# A nanobody against a DUF4286 family protein

A proline set within a helix is the most distinctive residue of this site on a DUF4286 family protein from Flavobacteriales. Around it lie hydrophobic and polar helical side chains, with β-strands alongside.

Target sequence: MAILSITFHTEEHKINDWNSFLEEELLEIIKNFSRKYIISEVESEMLSEGKNTNVLLFFDNQSDRIYFLENELPHISNKIFDKFSESVLIFNTFLNKIESNI

Starting nanobody (VHH): QVQLVESGGGPVEAGGSLRLSCAASGRTYGIFALAWFRQAPGKEREFLSVLWWHIDRTSIADSVKGRFTMSRDPAKITVYLQMNGLKPEDTAVYYCAAIRNLFSFKGSIPELYDDWGQGTQVTVSS

Predicted starting complex, target first:
Amino acid sequence: MAILSITFHTEEHKINDWNSFLEEELLEIIKNFSRKYIISEVESEMLSEGKNTNVLLFFDNQSDRIYFLENELPHISNKIFDKFSESVLIFNTFLNKIESNI
Amino acid sequence: QVQLVESGGGPVEAGGSLRLSCAASGRTYGIFALAWFRQAPGKEREFLSVLWWHIDRTSIADSVKGRFTMSRDPAKITVYLQMNGLKPEDTAVYYCAAIRNLFSFKGSIPELYDDWGQGTQVTVSS
């Protein structure tokens, strides 16, 4: 199982607008990929300002994950830039499952 | 890793034109952006232009707007820098760079770029 971890870092002054975008637009976009996902608010004492939202997307293989990274994520990134300019940053990381009980 | 290879540099007379190319090879999936920077002797690295690959969007530095144009070959992972009206102050080593890890539209920040080419020398004579 291949996993894509996407973290959206939102500047403090845009958190309310981000929460609306997440609920009204981003969730629907993610649901339309027909993939298993987990969306979480990141809880961290190291974060002094702003908010981190994490999305884990689950793929059957590494090729499908690469396809998403190249063909879907850049368009999502562009949509976020159009609404938030540089107030939302996007980090992504490849994770490969070792073990889980869920 | 991605290997970036610049070409098309060389000597040119003032007022002339050059077209630089940057070809990406190796692990080329996940390239978010490709950019051109330059560095003249004794100066800091200067941002020139960036292209966000999969959305075919570009930005260009004010200092070269109107003279330099960035483009891509959609059939392969290759970007170009068309340089017109060259001046002696354009003399520098020109670098190609790629973003793969942090998807950011702050294209002028060199620290965001994961991979760099070895550069190609452009020398503009009066």
């Amino acid at each position: 199982m291949a996993i894509l971890s996407i973290t959206f870092h939102t500047e403090e002054h845009k958190i309310n607008d981000w929460n609306s975008f997440l609920e009204e637009e981003l969730l629907e976009i993610i649901k339309n990929f027909s993939r298993k996902y987990i969306i979480s608010e990141v809880e961290s004492e190291m974060l002094s300002e702003g908010k981190n939202t994490n999305v884990l997307l689950f793929f059957d293989n590494q090729s499908d994950r690469i396809y998403f990274l190249e063909n879907e994520l850049p368009h999502i990134s562009n949509k976020i830039f159009d609404k938030f300019s540089e107030s939302v940053l996007i980090f992504n990381t490849f994770l490969n499952k070792i073990e889980s009980n869920i | 890793q991605v290997q970036l290879v610049e070409s098309g540099g060389g000597p040119v007379e003032a007022g002339g034109s050059l077209r630089l190319s940057c070809a990406a090879s190796g692990r080329t999936y996940g390239i978010f952006a490709l950019a051109w920077f330059r560095q003249a002797p004794g100066k800091e690295r200067e941002f020139l232009s960036v292209l966000w690959w999969h959305i075919d969007r570009t930005s260009i530095a004010d200092s070269v707007k109107g003279r330099f144009t960035m483009s891509r070959d959609p059939a392969k992972i290759t970007v170009y820098l068309q340089m017109n009206g060259l001046k002696p102050e354009d003399t520098a080593v020109y670098y190609c760079a790629a973003i793969r890890n942090l998807f950011s539209f702050k294209g002028s920040i060199p620290e965001l770029y994961d991979d760099w080419g070895q550069g190609t020398q452009v020398t503009v004579s009066s």

Residues are numbered sequentially along each chain, without an antibody scheme. Every structure, and every gain, loss or tie described here, was computed rather than measured.

Initially, the nanobody's CDR1 placed Tyr29 against target Ile66 and Phe94, while CDR2 met target Glu70, Asn78, Phe81, Asp82 and the proline, Pro74. In CDR3, Phe103 lay against target Leu69, Leu73 and Ile90, with a backbone hydrogen bond to Ile90. Each variant was compared with the working design, the best obtained up to that point.

## Phe103→Asn

Introduced into the starting design, Phe103→Asn produced a loss in predicted binding. The variant could not be placed reliably on the target. A small polar amide is probably a poor substitute for a ring among target Leu69, Leu73 and Ile90. Phe103 stayed.

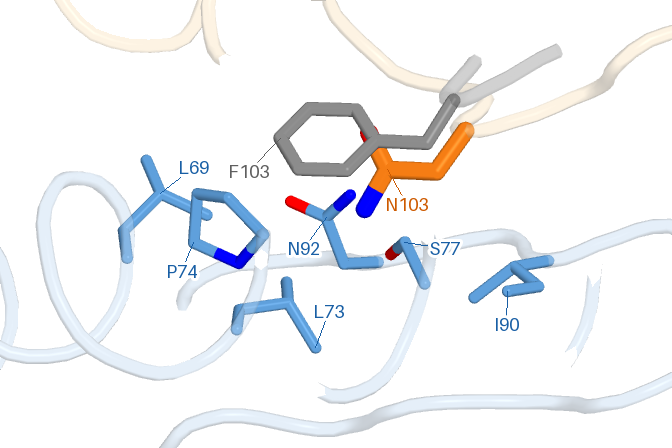
Phe103→Asn is shown near target Leu69, Leu73 and Ile90, with the old side chain gray, the new one orange and target residues blue. These views use one predicted model apiece and draw its polar contacts as dashes; only those that persist from model to model count as bonds in the text.

## Phe103→Trp

With Phe103→Trp, the binder likely ranked far above the working design. The indole kept the phenylalanine's contacts, including the backbone bond to target Ile90, and also reached target Pro74 and Ser77. Fuller coverage of this largely hydrophobic surface apparently outweighed losses elsewhere, including the salt bridge from binder Arg57 to target Asp82. This became the working design.

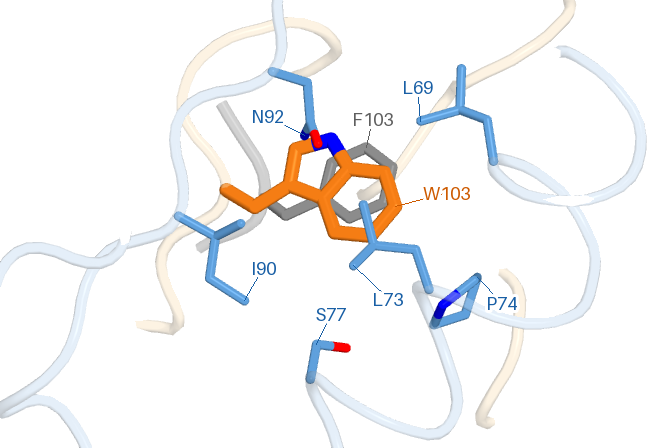
Phe103→Trp is shown with target Leu69, Leu73, Pro74, Ser77 and Ile90.

## Tyr29→Ser/Gly30→Asn/Ser104→Gly/Phe105→Met

Tyr29→Ser/Gly30→Asn/Ser104→Gly/Phe105→Met greatly weakened predicted binding and was discarded. No dependable binding geometry emerged. The set removed the rings that had met target Ile66, Glu70, Phe94 and Phe81, and altered a glycine whose backbone had bonded to target Glu70. The blame could not be assigned to any single substitution.

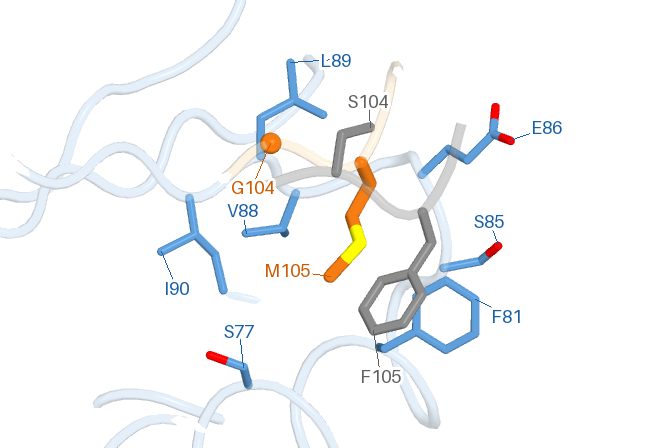
Phe105→Met and Ser104→Gly are shown near target Phe81, Ser85, Glu86 and Leu89.

## Tyr29→Trp/His54→Asn/Ile99→Gln/Phe105→Met

The Tyr29→Trp/His54→Asn/Ile99→Gln/Phe105→Met combination enhanced predicted affinity and was carried forward. Trp29 kept the tyrosine's partners, and Met105 extended from target Phe81 to Ser85 and Glu86. In CDR2, Asn54 retained target Pro74 but gave up Glu70, while CDR3 position 99 had no lasting contact either way. Binder Asn101 also gained hydrogen bonds to target Asn92, although Trp103 stopped packing against target Ile90. The credit belonged to the set as a whole.

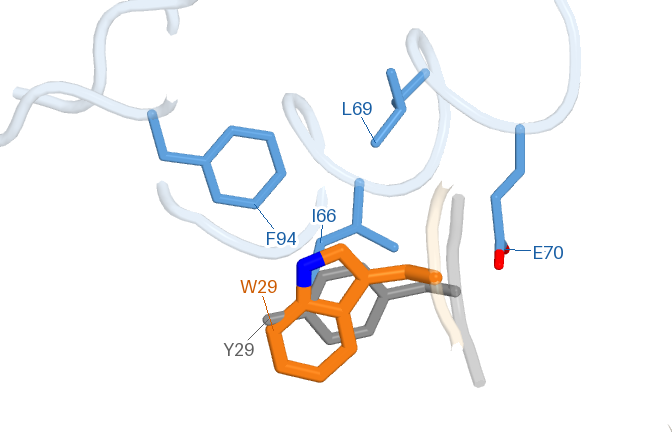
Tyr29→Trp is shown with target Ile66, Leu69, Glu70 and Phe94.

## Ser104→Arg

Think of Ser104→Arg as a major downgrade to predicted binding. The CDR3 serine had only grazed target Phe81 and Leu89, yet with arginine the model found no convincing complex. A long, charged side chain may not fit beside these hydrophobic residues. Ser104 was kept.

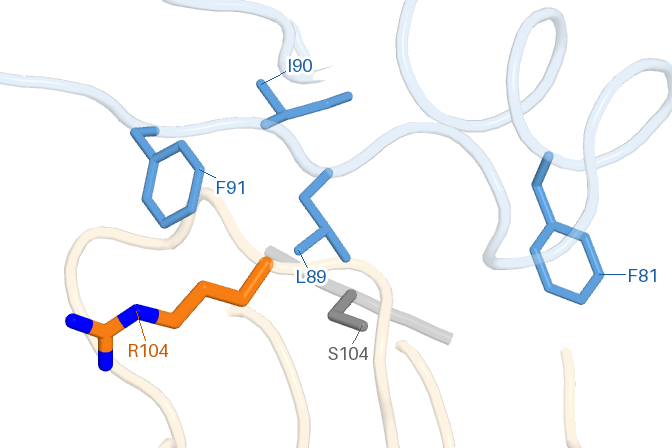
Ser104→Arg is shown near target Phe81, Leu89, Ile90 and Phe91.

## Thr28→Arg/Trp29→Met/Met105→Ala/Leu112→Phe

When Thr28→Arg/Trp29→Met/Met105→Ala/Leu112→Phe was made, predicted binding was poorer, and the set was dropped. Met29 only brushed target Ile66 and Glu70 and lost Phe94, while Ala105 lost target Glu86. Binder Asn101 shed hydrogen bonds to target Asn92, and binder Lys106 its salt bridge to target Glu11. New contacts, including Phe112 against target Leu89 and a faint approach of Arg28 to target Glu70, apparently did not compensate.

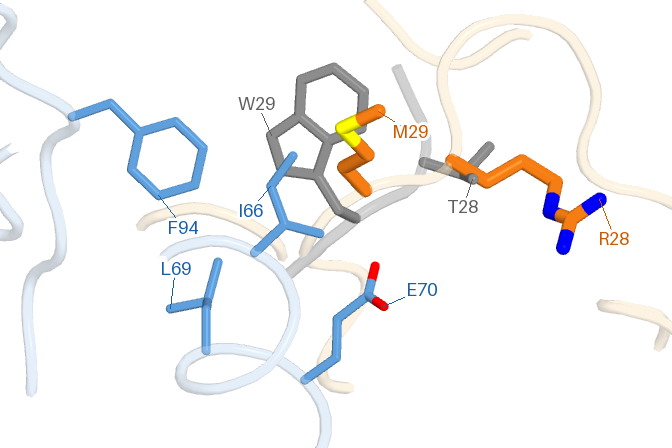
Trp29→Met and Thr28→Arg are shown with target Ile66, Glu70 and Phe94.

## Ile55→Thr

Introduced into the working design, Ile55→Thr produced no net change in predicted binding. Both side chains merely skimmed target Asn78, suggesting that this CDR2 position was peripheral. Neighboring Asn54 gained hydrogen bonds to target Asn78 and the Pro74 backbone, without evident benefit. Ile55 remained.

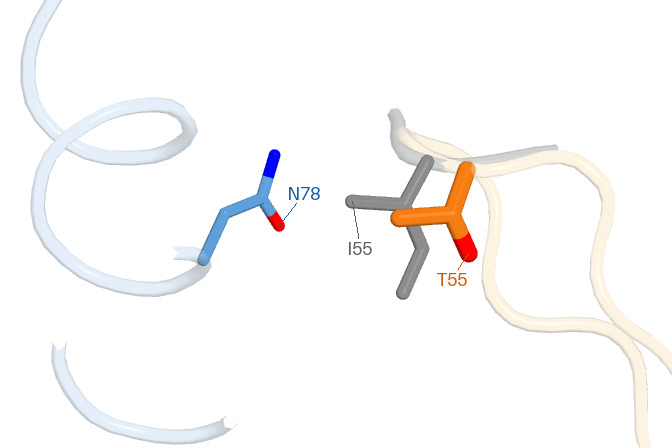
Ile55→Thr is shown beside target Asn78.

## Phe32→Trp

With Phe32→Trp, the binder likely ranked above the working design. In CDR1, the phenylalanine had rested against target Phe81 alone, whereas the tryptophan also spanned target Pro74 and Ser77. A broad aromatic face suits a proline ring, and covering more of this helix plausibly explained the gain. Trp32 joined the working design.

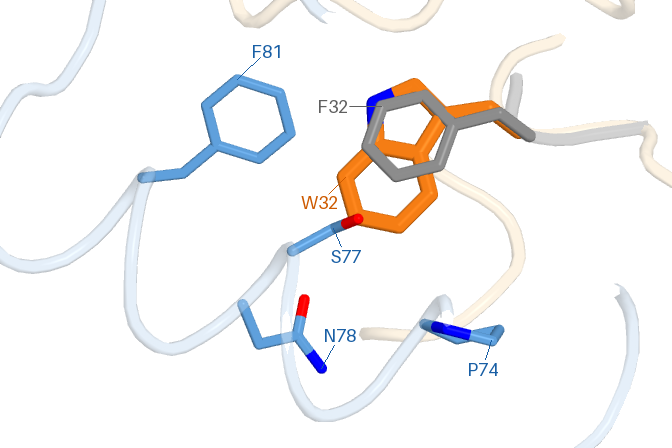
Phe32→Trp is shown with target Pro74, Ser77, Asn78 and Phe81.

## Trp29→His

Trp29→His had no appreciable effect on predicted binding. The smaller ring lost target Ile66 but still lay against Glu70 and Phe94, so the Ile66 contact appeared dispensable. The working design kept Trp29.

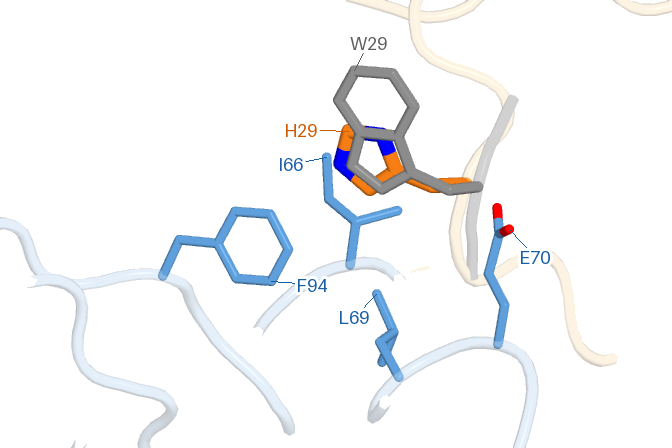
Trp29→His is shown with target Ile66, Glu70 and Phe94.

## Trp29→Phe

The Trp29→Phe substitution was neutral with respect to predicted affinity and was not adopted. Phenylalanine met target Ile66, Glu70 and Phe94 as before, and added Leu69. Taken with the histidine result, this suggested that a flat ring of almost any size could serve here.

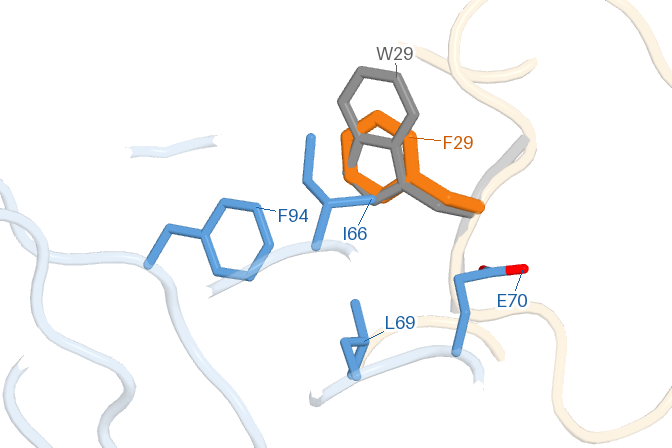
Trp29→Phe is shown with target Ile66, Leu69, Glu70 and Phe94.

## Thr28→Arg/Gly30→Leu/Asn54→Asp/Asn101→Gly

Think of Thr28→Arg/Gly30→Leu/Asn54→Asp/Asn101→Gly as a steep downgrade to expected binding. The variant's placement was too uncertain to read contacts from. It removed the Asn101 amide at target Asn92, added bulk where Gly30 had skirted target Leu69 and Glu70, and put a charge where Asn54 had met target Pro74. Any of these might have contributed, and none was retained.

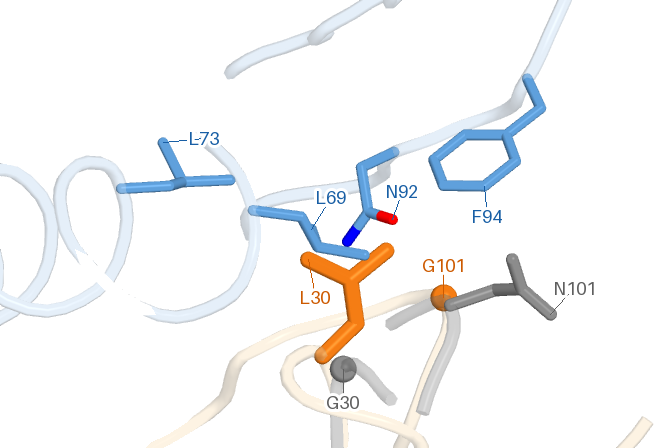
Asn101→Gly and Gly30→Leu are laid onto the earlier design's pose near target Leu69, Leu73, Asn92 and Phe94.

## Gly30→Asn

When Gly30→Asn was made alone, binding was likely to be poorer. Asparagine pressed against target Leu69, which glycine had scarcely reached. The extra contact may have put a polar group in an unsuitable place, or the loop may have needed glycine's flexibility. Both earlier sets that replaced this glycine had also fared badly. Gly30 stayed.

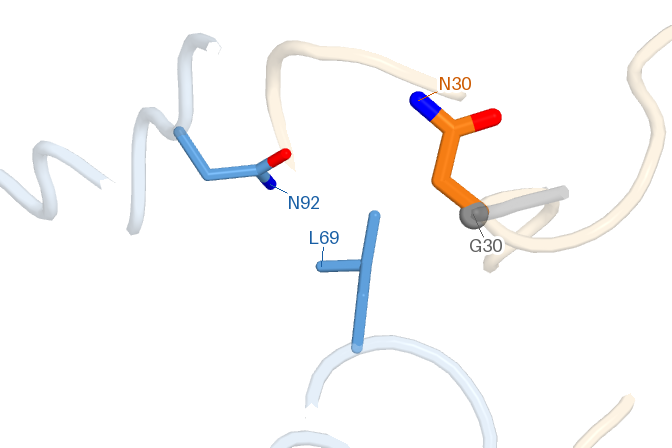
Gly30→Asn is shown near target Leu69 and Asn92.

## Thr28→Leu/Asn54→Gln/Asn101→Phe/Leu102→Phe

Introduced into the working design, Thr28→Leu/Asn54→Gln/Asn101→Phe/Leu102→Phe produced a large loss in predicted binding and was set aside. Leu28 grazed target Glu70, Gln54 kept target Pro74, and Phe102 added target Leu89 to Phe91. Phe101 lay against target Asn92 and Phe94, but of the hydrogen bonds to Asn92, only the link between backbones survived. Losing the others may have mattered more than the added packing, though this was not isolated.

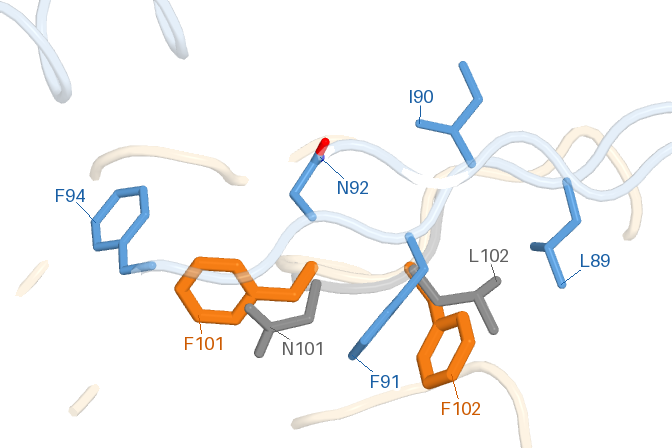
Asn101→Phe and Leu102→Phe are shown with target Leu89, Phe91, Asn92 and Phe94.

## Met105→Phe

With Met105→Phe, the binder likely ranked below the working design. The restored ring touched target Phe81 but not Ser85, and binder Trp32 and Trp103 both lost Phe81, although binder Arg57 regained it. Flexible methionine probably shared that surface with the tryptophans more easily, and it was kept.

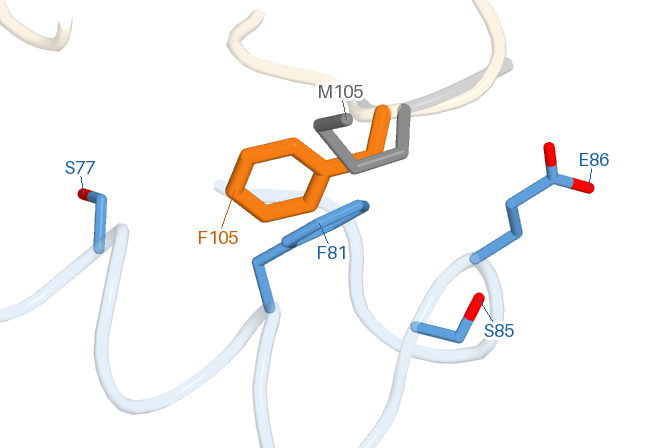
Met105→Phe is shown with target Ser77, Phe81, Ser85 and Glu86.

## Asn54→Leu/Ile55→Phe/Arg100→Tyr/Leu102→Ile

Asn54→Leu/Ile55→Phe/Arg100→Tyr/Leu102→Ile sharply weakened predicted binding and was discarded. Previously, Asn54 and Leu102 had rested on target Pro74 and Phe91, while Ile55 and Arg100 had been marginal neighbors of target Asn78 and Asn92. The variant had no trustworthy modelled position, so contacts could not explain the loss.

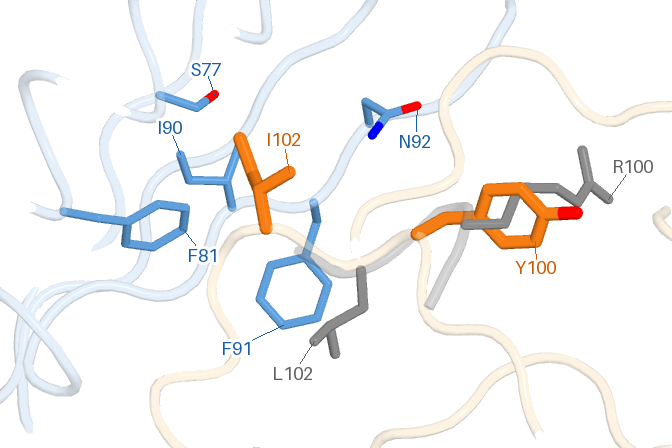
Leu102→Ile and Arg100→Tyr are laid onto the earlier design's pose near target Ile90, Phe91 and Asn92.

## Leu102→Met

The Leu102→Met substitution left predicted affinity about the same. Both side chains lay against target Phe91, and their similar size and hydrophobicity probably made them interchangeable. Leu102 remained.

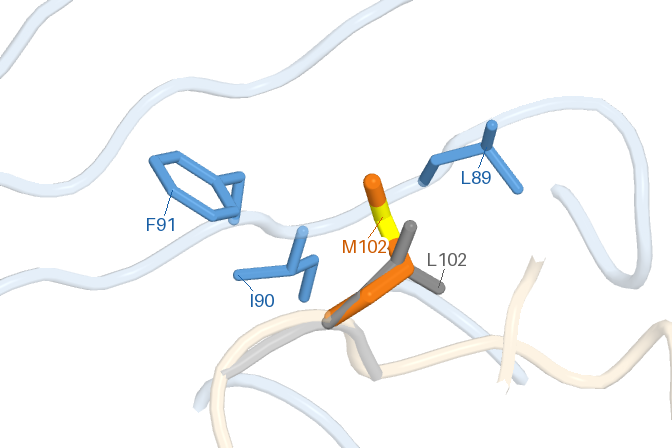
Leu102→Met is shown with target Leu89, Ile90 and Phe91.

## Trp103→Met

Think of Trp103→Met as a downgrade to predicted binding. Methionine kept target Leu73, Phe81 and the Ile90 backbone bond, and packed against Ile90, but lost Leu69, Pro74 and Ser77. Hydrophobicity alone seemed insufficient without the indole's breadth. Trp103 stayed.

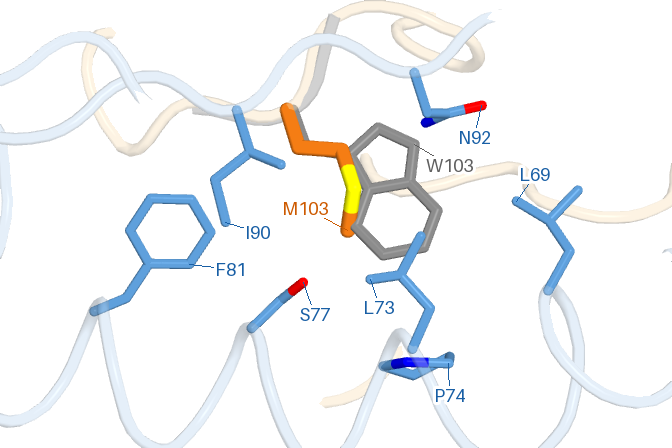
Trp103→Met is shown with target Leu69, Leu73, Pro74, Ser77, Phe81 and Ile90.

## Trp32→Ala

When Trp32→Ala was made, predicted binding was poorer. A methyl group could not maintain the contacts with target Pro74, Ser77 and Phe81, and a new contact between binder Met105 and target Glu86 evidently did not replace them. Trp32 was retained.

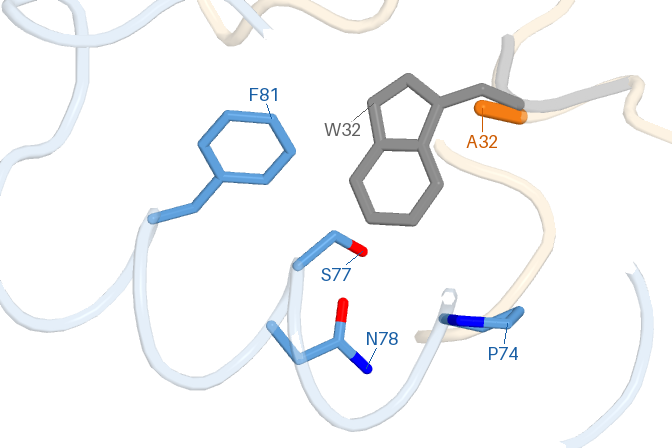
Trp32→Ala is shown with target Pro74, Ser77 and Phe81.

## The resulting design

The best design carried Tyr29→Trp/Phe32→Trp/His54→Asn/Ile99→Gln/Phe103→Trp/Phe105→Met. It was predicted to bind far better than the starting nanobody, and its interface was modelled with confidence.

Final nanobody: QVQLVESGGGPVEAGGSLRLSCAASGRTWGIWALAWFRQAPGKEREFLSVLWWNIDRTSIADSVKGRFTMSRDPAKITVYLQMNGLKPEDTAVYYCAAQRNLWSMKGSIPELYDDWGQGTQVTVSS

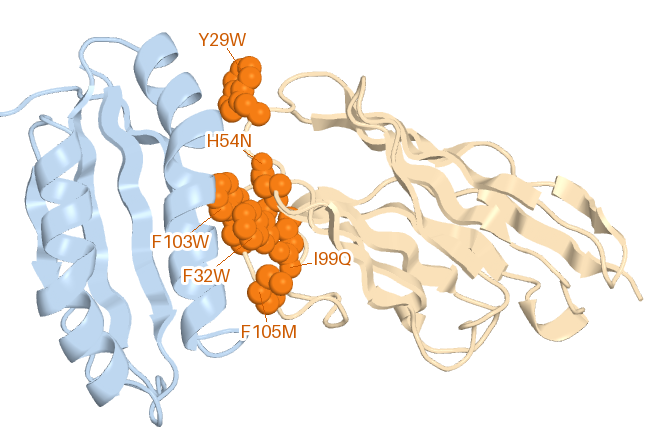
The whole final complex is shown with the target pale blue, the binder pale orange and side chains that differ from the start as orange spheres.

## What this target wants from a binder

The predictions favored broad aromatic coverage of the helical surface around target Pro74. Tryptophan was the best residue tried at binder positions 103 and 32. Both covered target Pro74, Ser77 and Phe81, and Trp103 also reached Leu69 and Leu73. Beside them, binder position 105 did better with methionine than phenylalanine.

Along the target's strands, the favored design kept backbone hydrogen bonds from binder Trp103 to Ile90 and from binder Asn101 to Asn92, with leucine at 102 against target Phe91; methionine served equally there. At binder position 29, tryptophan, phenylalanine and histidine were comparable against target Glu70 and Phe94. Binder Asn54 on target Pro74 and binder Lys106 at target Glu11 and Glu86 completed the interface, though neither was tested alone.

The predictions argued against shrinking either central tryptophan, replacing binder Gly30 with asparagine, or putting arginine at binder position 104. Replacing Asn101 also looked risky, although that evidence came only from combined substitutions.